A site that mixes charged, polar and greasy side chains poses an awkward problem: a binder must cover the nonpolar surface without stranding a charge or a hydrogen-bonding group. The target here was an ArsR/SmtB family transcription factor from Myxococcaceae, possibly just one domain of it, and the binder was a 112-residue nanobody. Every structure and binding outcome below came from prediction, with nothing measured.

Target sequence: MKVIPSTLADVFKALSDEHRLKMLDFIATKDPDACRTGEGICACDVQDFIGLAQPTVSQHLRILVDAGLLDVERRGKWNYYTLNAKGFTSAQKALEHFQTLAPSTRKLRPAS

Starting nanobody: EVQLVESGGGLVQAGGSLRLSCVASGITSIYGYMAWYRQPPGNERDWVATIGLINTYYADSVKGRFTVSRDNAKNTLYLQMNSLEPEDTATYYCWDRARKIWGQGTLVTVSS

Predicted complex (target, then binder):
Amino acid sequence: MKVIPSTLADVFKALSDEHRLKMLDFIATKDPDACRTGEGICACDVQDFIGLAQPTVSQHLRILVDAGLLDVERRGKWNYYTLNAKGFTSAQKALEHFQTLAPSTRKLRPAS
Amino acid sequence: EVQLVESGGGLVQAGGSLRLSCVASGITSIYGYMAWYRQPPGNERDWVATIGLINTYYADSVKGRFTVSRDNAKNTLYLQMNSLEPEDTATYYCWDRARKIWGQGTLVTVSS
């Protein structure tokens, strides 16, 4: 069990993987009622979509949970995954910070 | 105001191909959930394809024949339609989920 909050770098590391981005997008867009149990998105649904071996899928999901990007809820024998909106806040604010300080579509002022 | 404008429809013989475009104006990007729907003459609007951030989904009737894609630099959603059949005859609409807006539609007629 992780008791230390994820760092900003941990969040960006978790997002820096093509498979994990596809898993996040799947969890965000798949109708949970159309999944295997009809009660949410389980690891098996993610595995079916992504086509990777079960240990690999489990490792990716754990990385996303540990980074605070996914919530997991055990109900009976199934683990169900949902996006954790608060987990994205630090990355969103960091990106907004840089975006705000970058030169706009207006041209940079002359150096002199 | 944000508007979606579809184009690329027309008359095509069975077995032919068309590429539909949906250009978004009044915004800087079309990130997020967008979809194509179609309304056959005298029928209800049916779902065709969805594109999320990176994932795509297709109705069974078009899998393997249609491809949805997005060019964020041009704010344009595409639908490549191959191996067209008379049953594909419909008005095709794009849908932007985030903004909850529809385009005006573009008519595709597939002749036998």

Numbering runs sequentially along each chain, without an antibody scheme. The target offered L21, K22, D25, F26, T29 and F49 on helices, and K30 on a loop. The starting binder, the first incumbent, engaged it mainly through CDR2. The backbones of L53, I54 and N55 hydrogen-bonded to target D25. I54 lay against target L21, K22 and D25, while N55 added hydrogen bonds to D25 and the K22 backbone and touched F49. Binder Y57 and CDR1's Y33 rested on target T29, with Y57 also hydrogen-bonding to it.

I54→N/N55→R/Y57→L was predicted to be weaker than the incumbent. No reliable pose emerged. The substitutions removed a nonpolar contact, a compact hydrogen-bonding amide and the hydroxyl at 57 together, so none could be blamed alone.

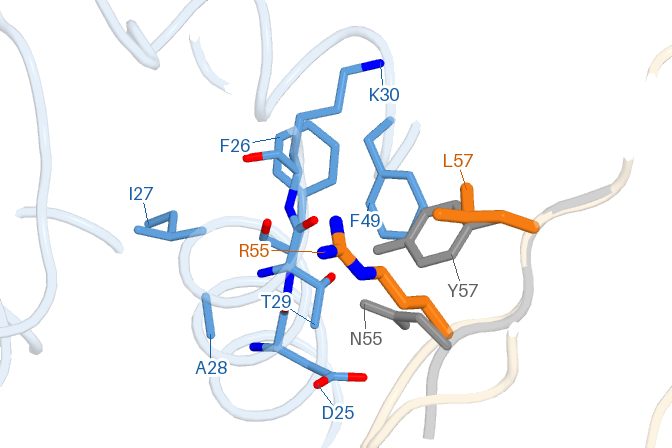
N55→R and Y57→L near target D25, T29 and F49, with old side chains gray, new ones orange and target residues blue. Only one of the repeated predictions is pictured each time, with dashes for its possible hydrogen bonds; the description keeps to bonds found in a majority of the models.

With G52→Y, the binder was expected to bind worse. This CDR2 glycine had only grazed target D25, and the tyrosine variant could not be placed with confidence. The ring may have crowded the loop's approach to the helix.

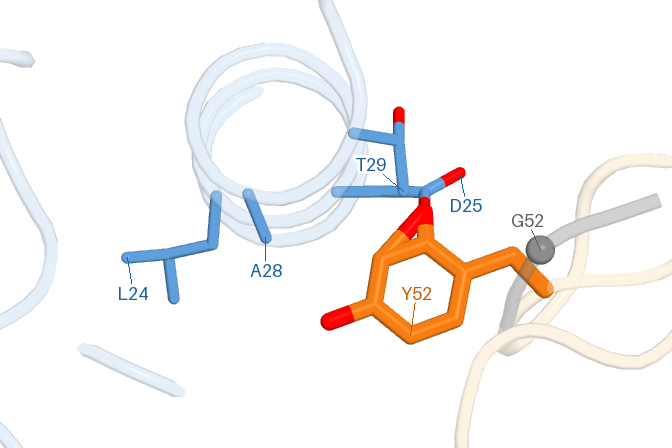
G52→Y beside target L24, D25, A28 and T29.

G52→S/L53→Y/Y57→L lowered predicted binding. Its pose was uncertain. Leucine could not reproduce Y57's hydrogen bond to target T29, and the other substitutions might have disturbed the backbone facing D25.

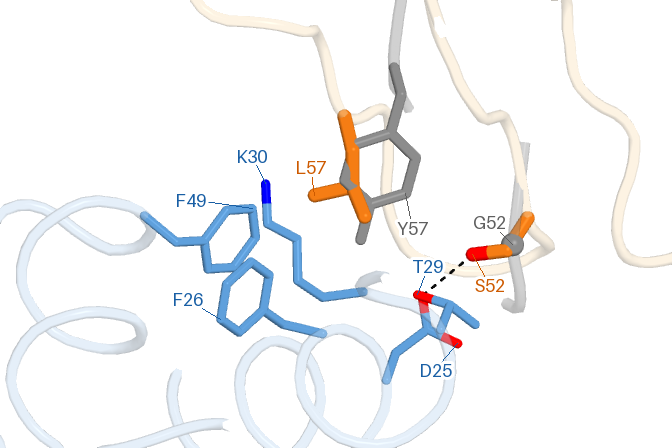
Y57→L and G52→S near target D25, F26 and T29.

Y33→N/G52→Q/N55→L came out weaker than the incumbent in the prediction. Again there was no trustworthy pose. The variant gave up a ring on target T29 and an amide bonded to D25 while filling position 52, and any of these could have mattered.

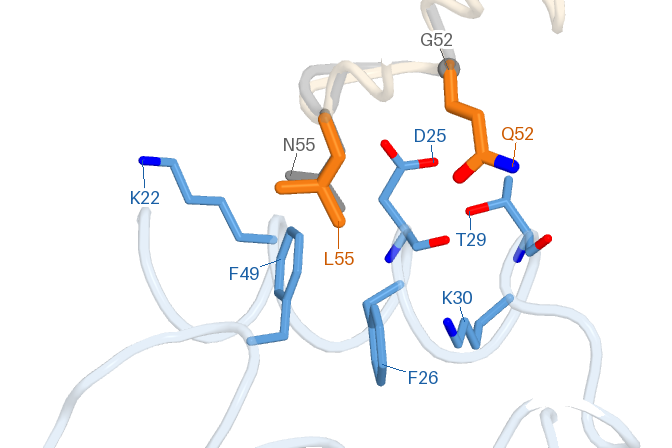
N55→L and G52→Q near target K22, D25 and F49.

Given Y57→H alone, the binder was modelled to bind worse. The complex was too uncertain to interpret. Histidine can hydrogen-bond, but its shorter reach may have prevented it from meeting target T29 as tyrosine had.

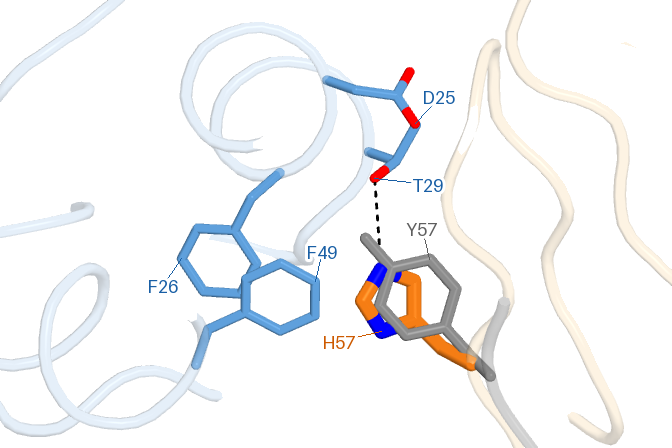
Y57→H near target F26, T29 and F49.

Here N55→H lowered computed binding. No convincing pose remained. Asparagine had fitted among target K22, D25 and F49, where a rigid ring perhaps could not settle.

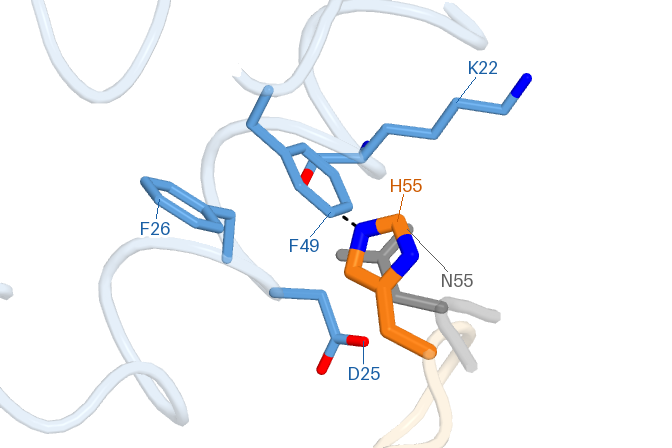
N55→H among target K22, D25, F26 and F49.

Y57→W was predicted to be stronger than the incumbent, and replaced it. Tryptophan kept a hydrogen bond to target T29 and extended onto F26, K30 and F49. The indole probably helped by pairing a donor with a face broad enough for two phenyl rings and lysine's aliphatic stem.

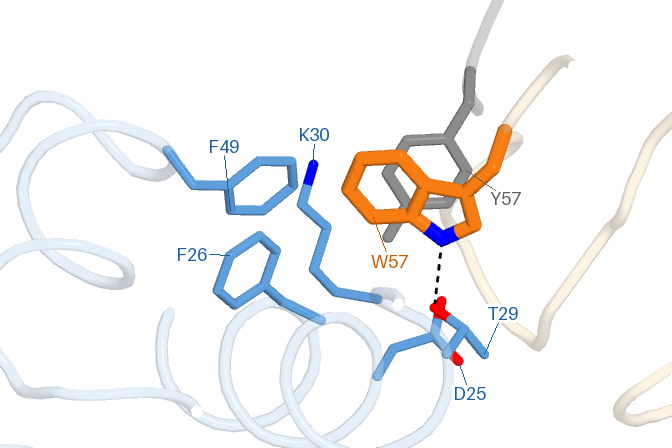
Y57→W near target F26, T29, K30 and F49.

With I54→F/N55→M added, the binder was expected to bind better, and both were carried forward. F54 retained isoleucine's contacts with target L21, K22 and D25. M55 lost the side-chain hydrogen bond to D25 but kept the backbone one, and reached F26 as well as F49, although W57 let go of F49. Flexible methionine may have suited this aromatic patch, but its contribution could not be separated from that of F54.

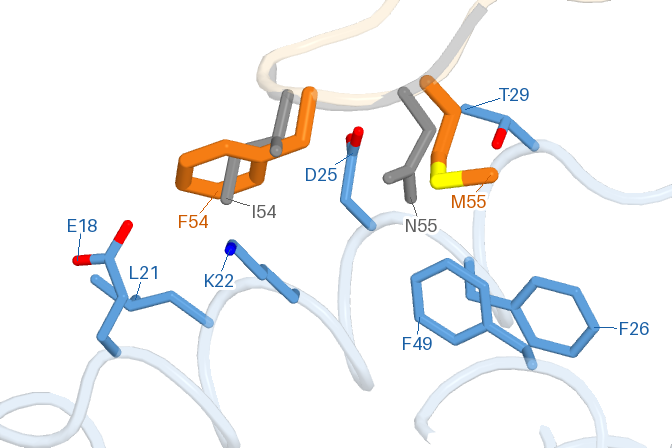
N55→M and I54→F near target L21, K22, D25, F26 and F49.

W57→R/R97→Y/R99→S lowered predicted binding sharply. R57 lay on target F26 and F49 and hydrogen-bonded to T29, but brought positive charge close to K30. In CDR3, Y97 newly touched target T29, while position 99 made no lasting contact before or after. Binder Y33 gained contacts with target D25 and A28, and M55 lost F26. These contacts did not readily explain so large a drop.

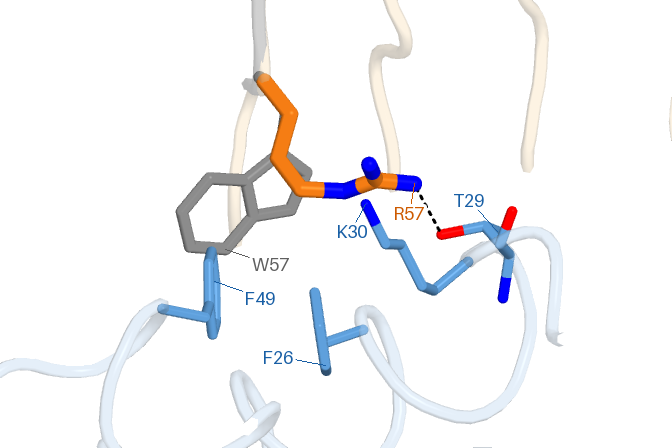
W57→R near target F26, T29, K30 and F49.

Y33→N/W57→R/R97→Y was computed to be stronger than the incumbent, and took over. N33 still touched target T29 and added a hydrogen bond to D25, while binder T50 and Y97 also closed around T29. R57 made the same contacts as in the preceding variant, and M55 again lost F26. The two variants differed only at 33 and 99, so the reversal pointed to the smaller N33, the retained R99, or both. Proximity to target K30 could not alone account for the earlier drop.

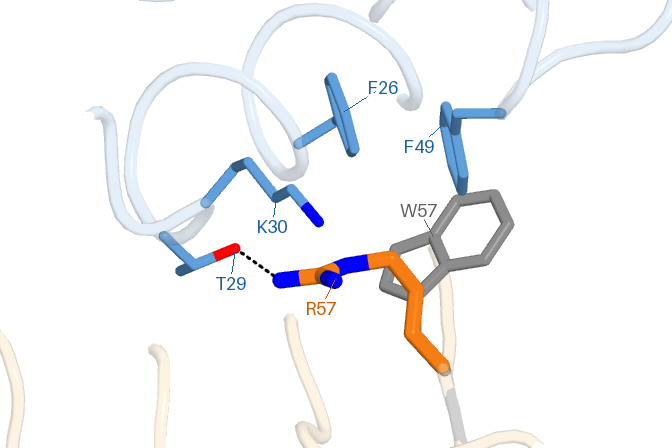
W57→R shown with target F26, T29, K30 and F49.

With S29→V/I30→E/G32→T in its CDR1, the binder was predicted to bind better, and this became the incumbent. None of these positions touched the target consistently, before or after, so direct contacts offered no explanation. An effect on loop shape was possible.

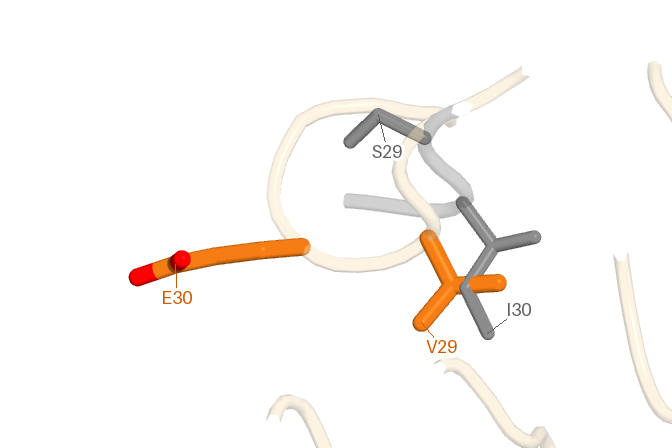
Binder S29→V and I30→E, with no target residue close enough to draw.

Here T50→V lowered modelled binding. Valine still rested on target T29, binder M55 joined it there, and Y97 gained a hydrogen bond to the T29 backbone. The contacts therefore did not explain the decline. Since the two side chains are similar in shape, threonine's hydroxyl may have mattered.

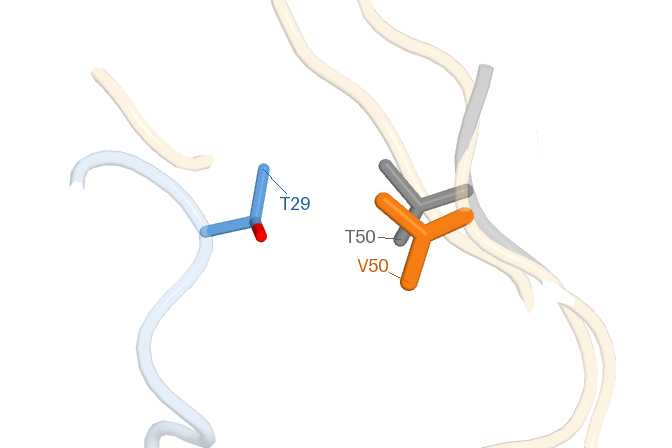
T50→V beside target T29.

F54→Q/R57→V/Y97→L was predicted to be far weaker than the incumbent. It yielded no dependable pose. Two rings that had covered target L21, K22 and T29 were gone, and valine was probably too short to span F26, K30 and F49.

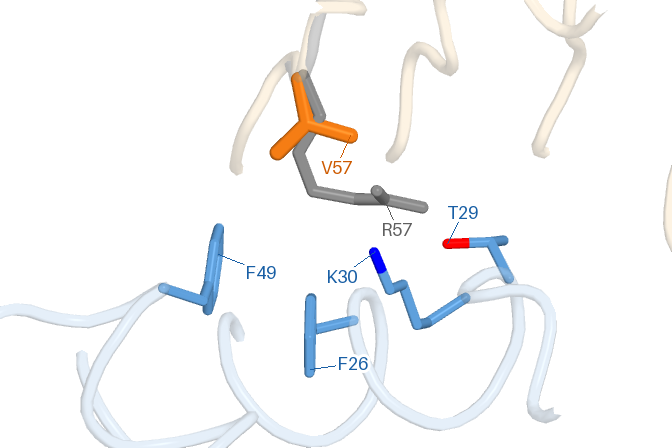
R57→V near target F26, K30 and F49.

Carrying T28→E/N33→R/R57→F, the binder was expected to bind much worse. Its placement was unresolved. Binder T28 had made no steady contact. Arginine at 33 might have paired with target D25, and phenylalanine at 57 removed the like charge near K30, but neither apparent advantage rescued the combination.

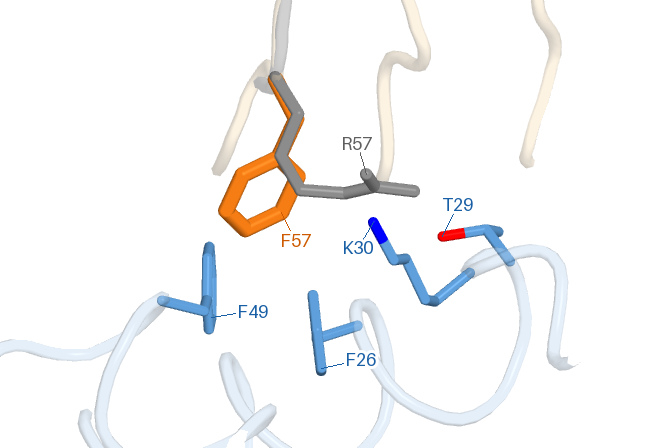
R57→F near target F26, T29, K30 and F49.

N33→S/G52→R/F54→Y cut computed binding steeply. The pose shifted, with R52 lying across target D25, F26 and F49 and hydrogen-bonding to T29. S33 kept its bond to D25 but left T29, and Y54 held L21 and K22 but lost D25, including the backbone bond. Binder T50, M55 and R57 each lost a contact too. The long arginine plausibly displaced the loop, although it was not tested alone.

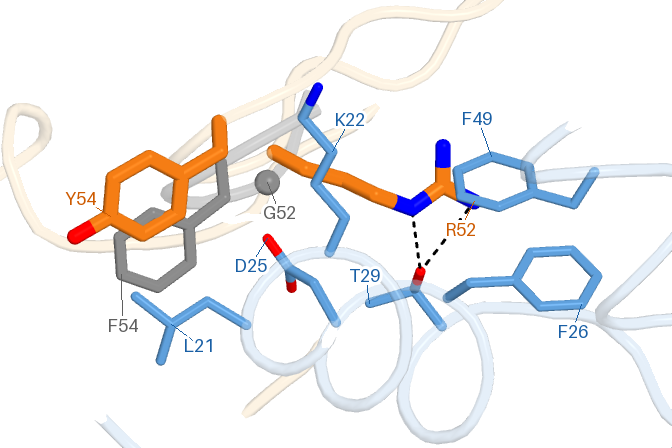
F54→Y and G52→R near target L21, K22, D25, F26 and F49.

T50→N/L53→G/Y97→S was far weaker than the incumbent by prediction. No credible pose was found. Two residues lining target T29 changed at once, and glycine may have loosened the backbone that bonded to D25.

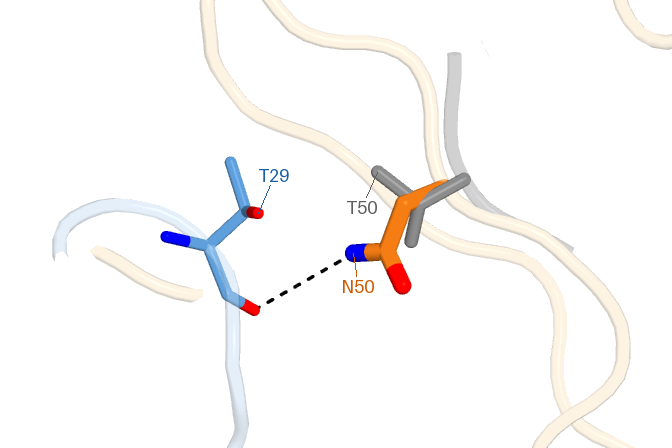
T50→N beside target T29.

With L53→H/F54→Y/R57→W, the binder was predicted to bind much worse. It too lacked a reliable pose. Tryptophan at 57 had helped earlier, so the cause may have lain in the two substitutions beside target D25, or in the altered surroundings of 57.

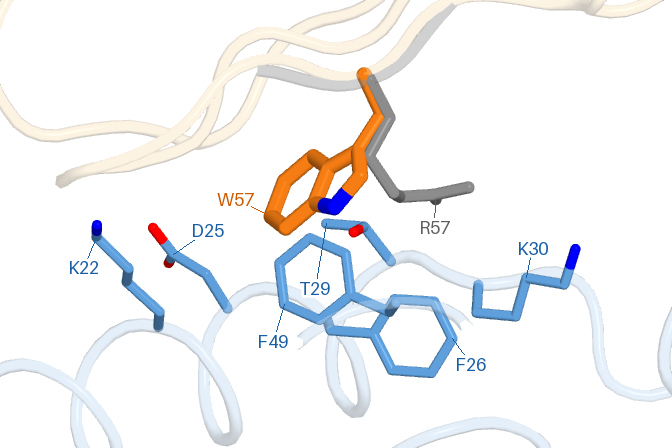
R57→W near target F26, T29, K30 and F49.

The best design overall was the incumbent established by the three CDR1 substitutions. It carried S29→V/I30→E/G32→T/Y33→N/I54→F/N55→M/Y57→R/R97→Y, had a confidently modelled interface, and was predicted to bind far better than the start.

Final nanobody: EVQLVESGGGLVQAGGSLRLSCVASGITVEYTNMAWYRQPPGNERDWVATIGLFMTRYADSVKGRFTVSRDNAKNTLYLQMNSLEPEDTATYYCWDYARKIWGQGTLVTVSS

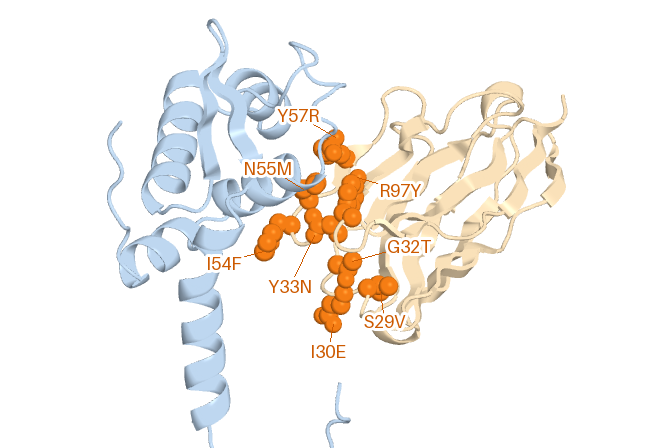
The whole final complex, with the target pale blue, the binder pale orange and side chains that differ from the start as orange spheres.

The predictions favored a binder that met target D25 with the backbone of positions 53 and 54, supported by a small polar side chain such as N33. They favored nonpolar cover from F54 over target L21 and K22, and from flexible M55 against F49. Position 57 did best with a large side chain able to donate a hydrogen bond and reach target F26, K30 and F49: tryptophan on its own, or arginine in the right company. Around target T29, the preferred set was binder N33, T50 and Y97, with threonine ahead of valine at 50.

The predictions argued against replacing binder G52, shortening position 57 or putting histidine at 55. Variants that changed L53 or made 54 more polar also fared poorly, though always alongside other substitutions. Extra contacts were no guarantee of better predicted binding, and the designs that advanced all kept the CDR2 backbone bonded to target D25.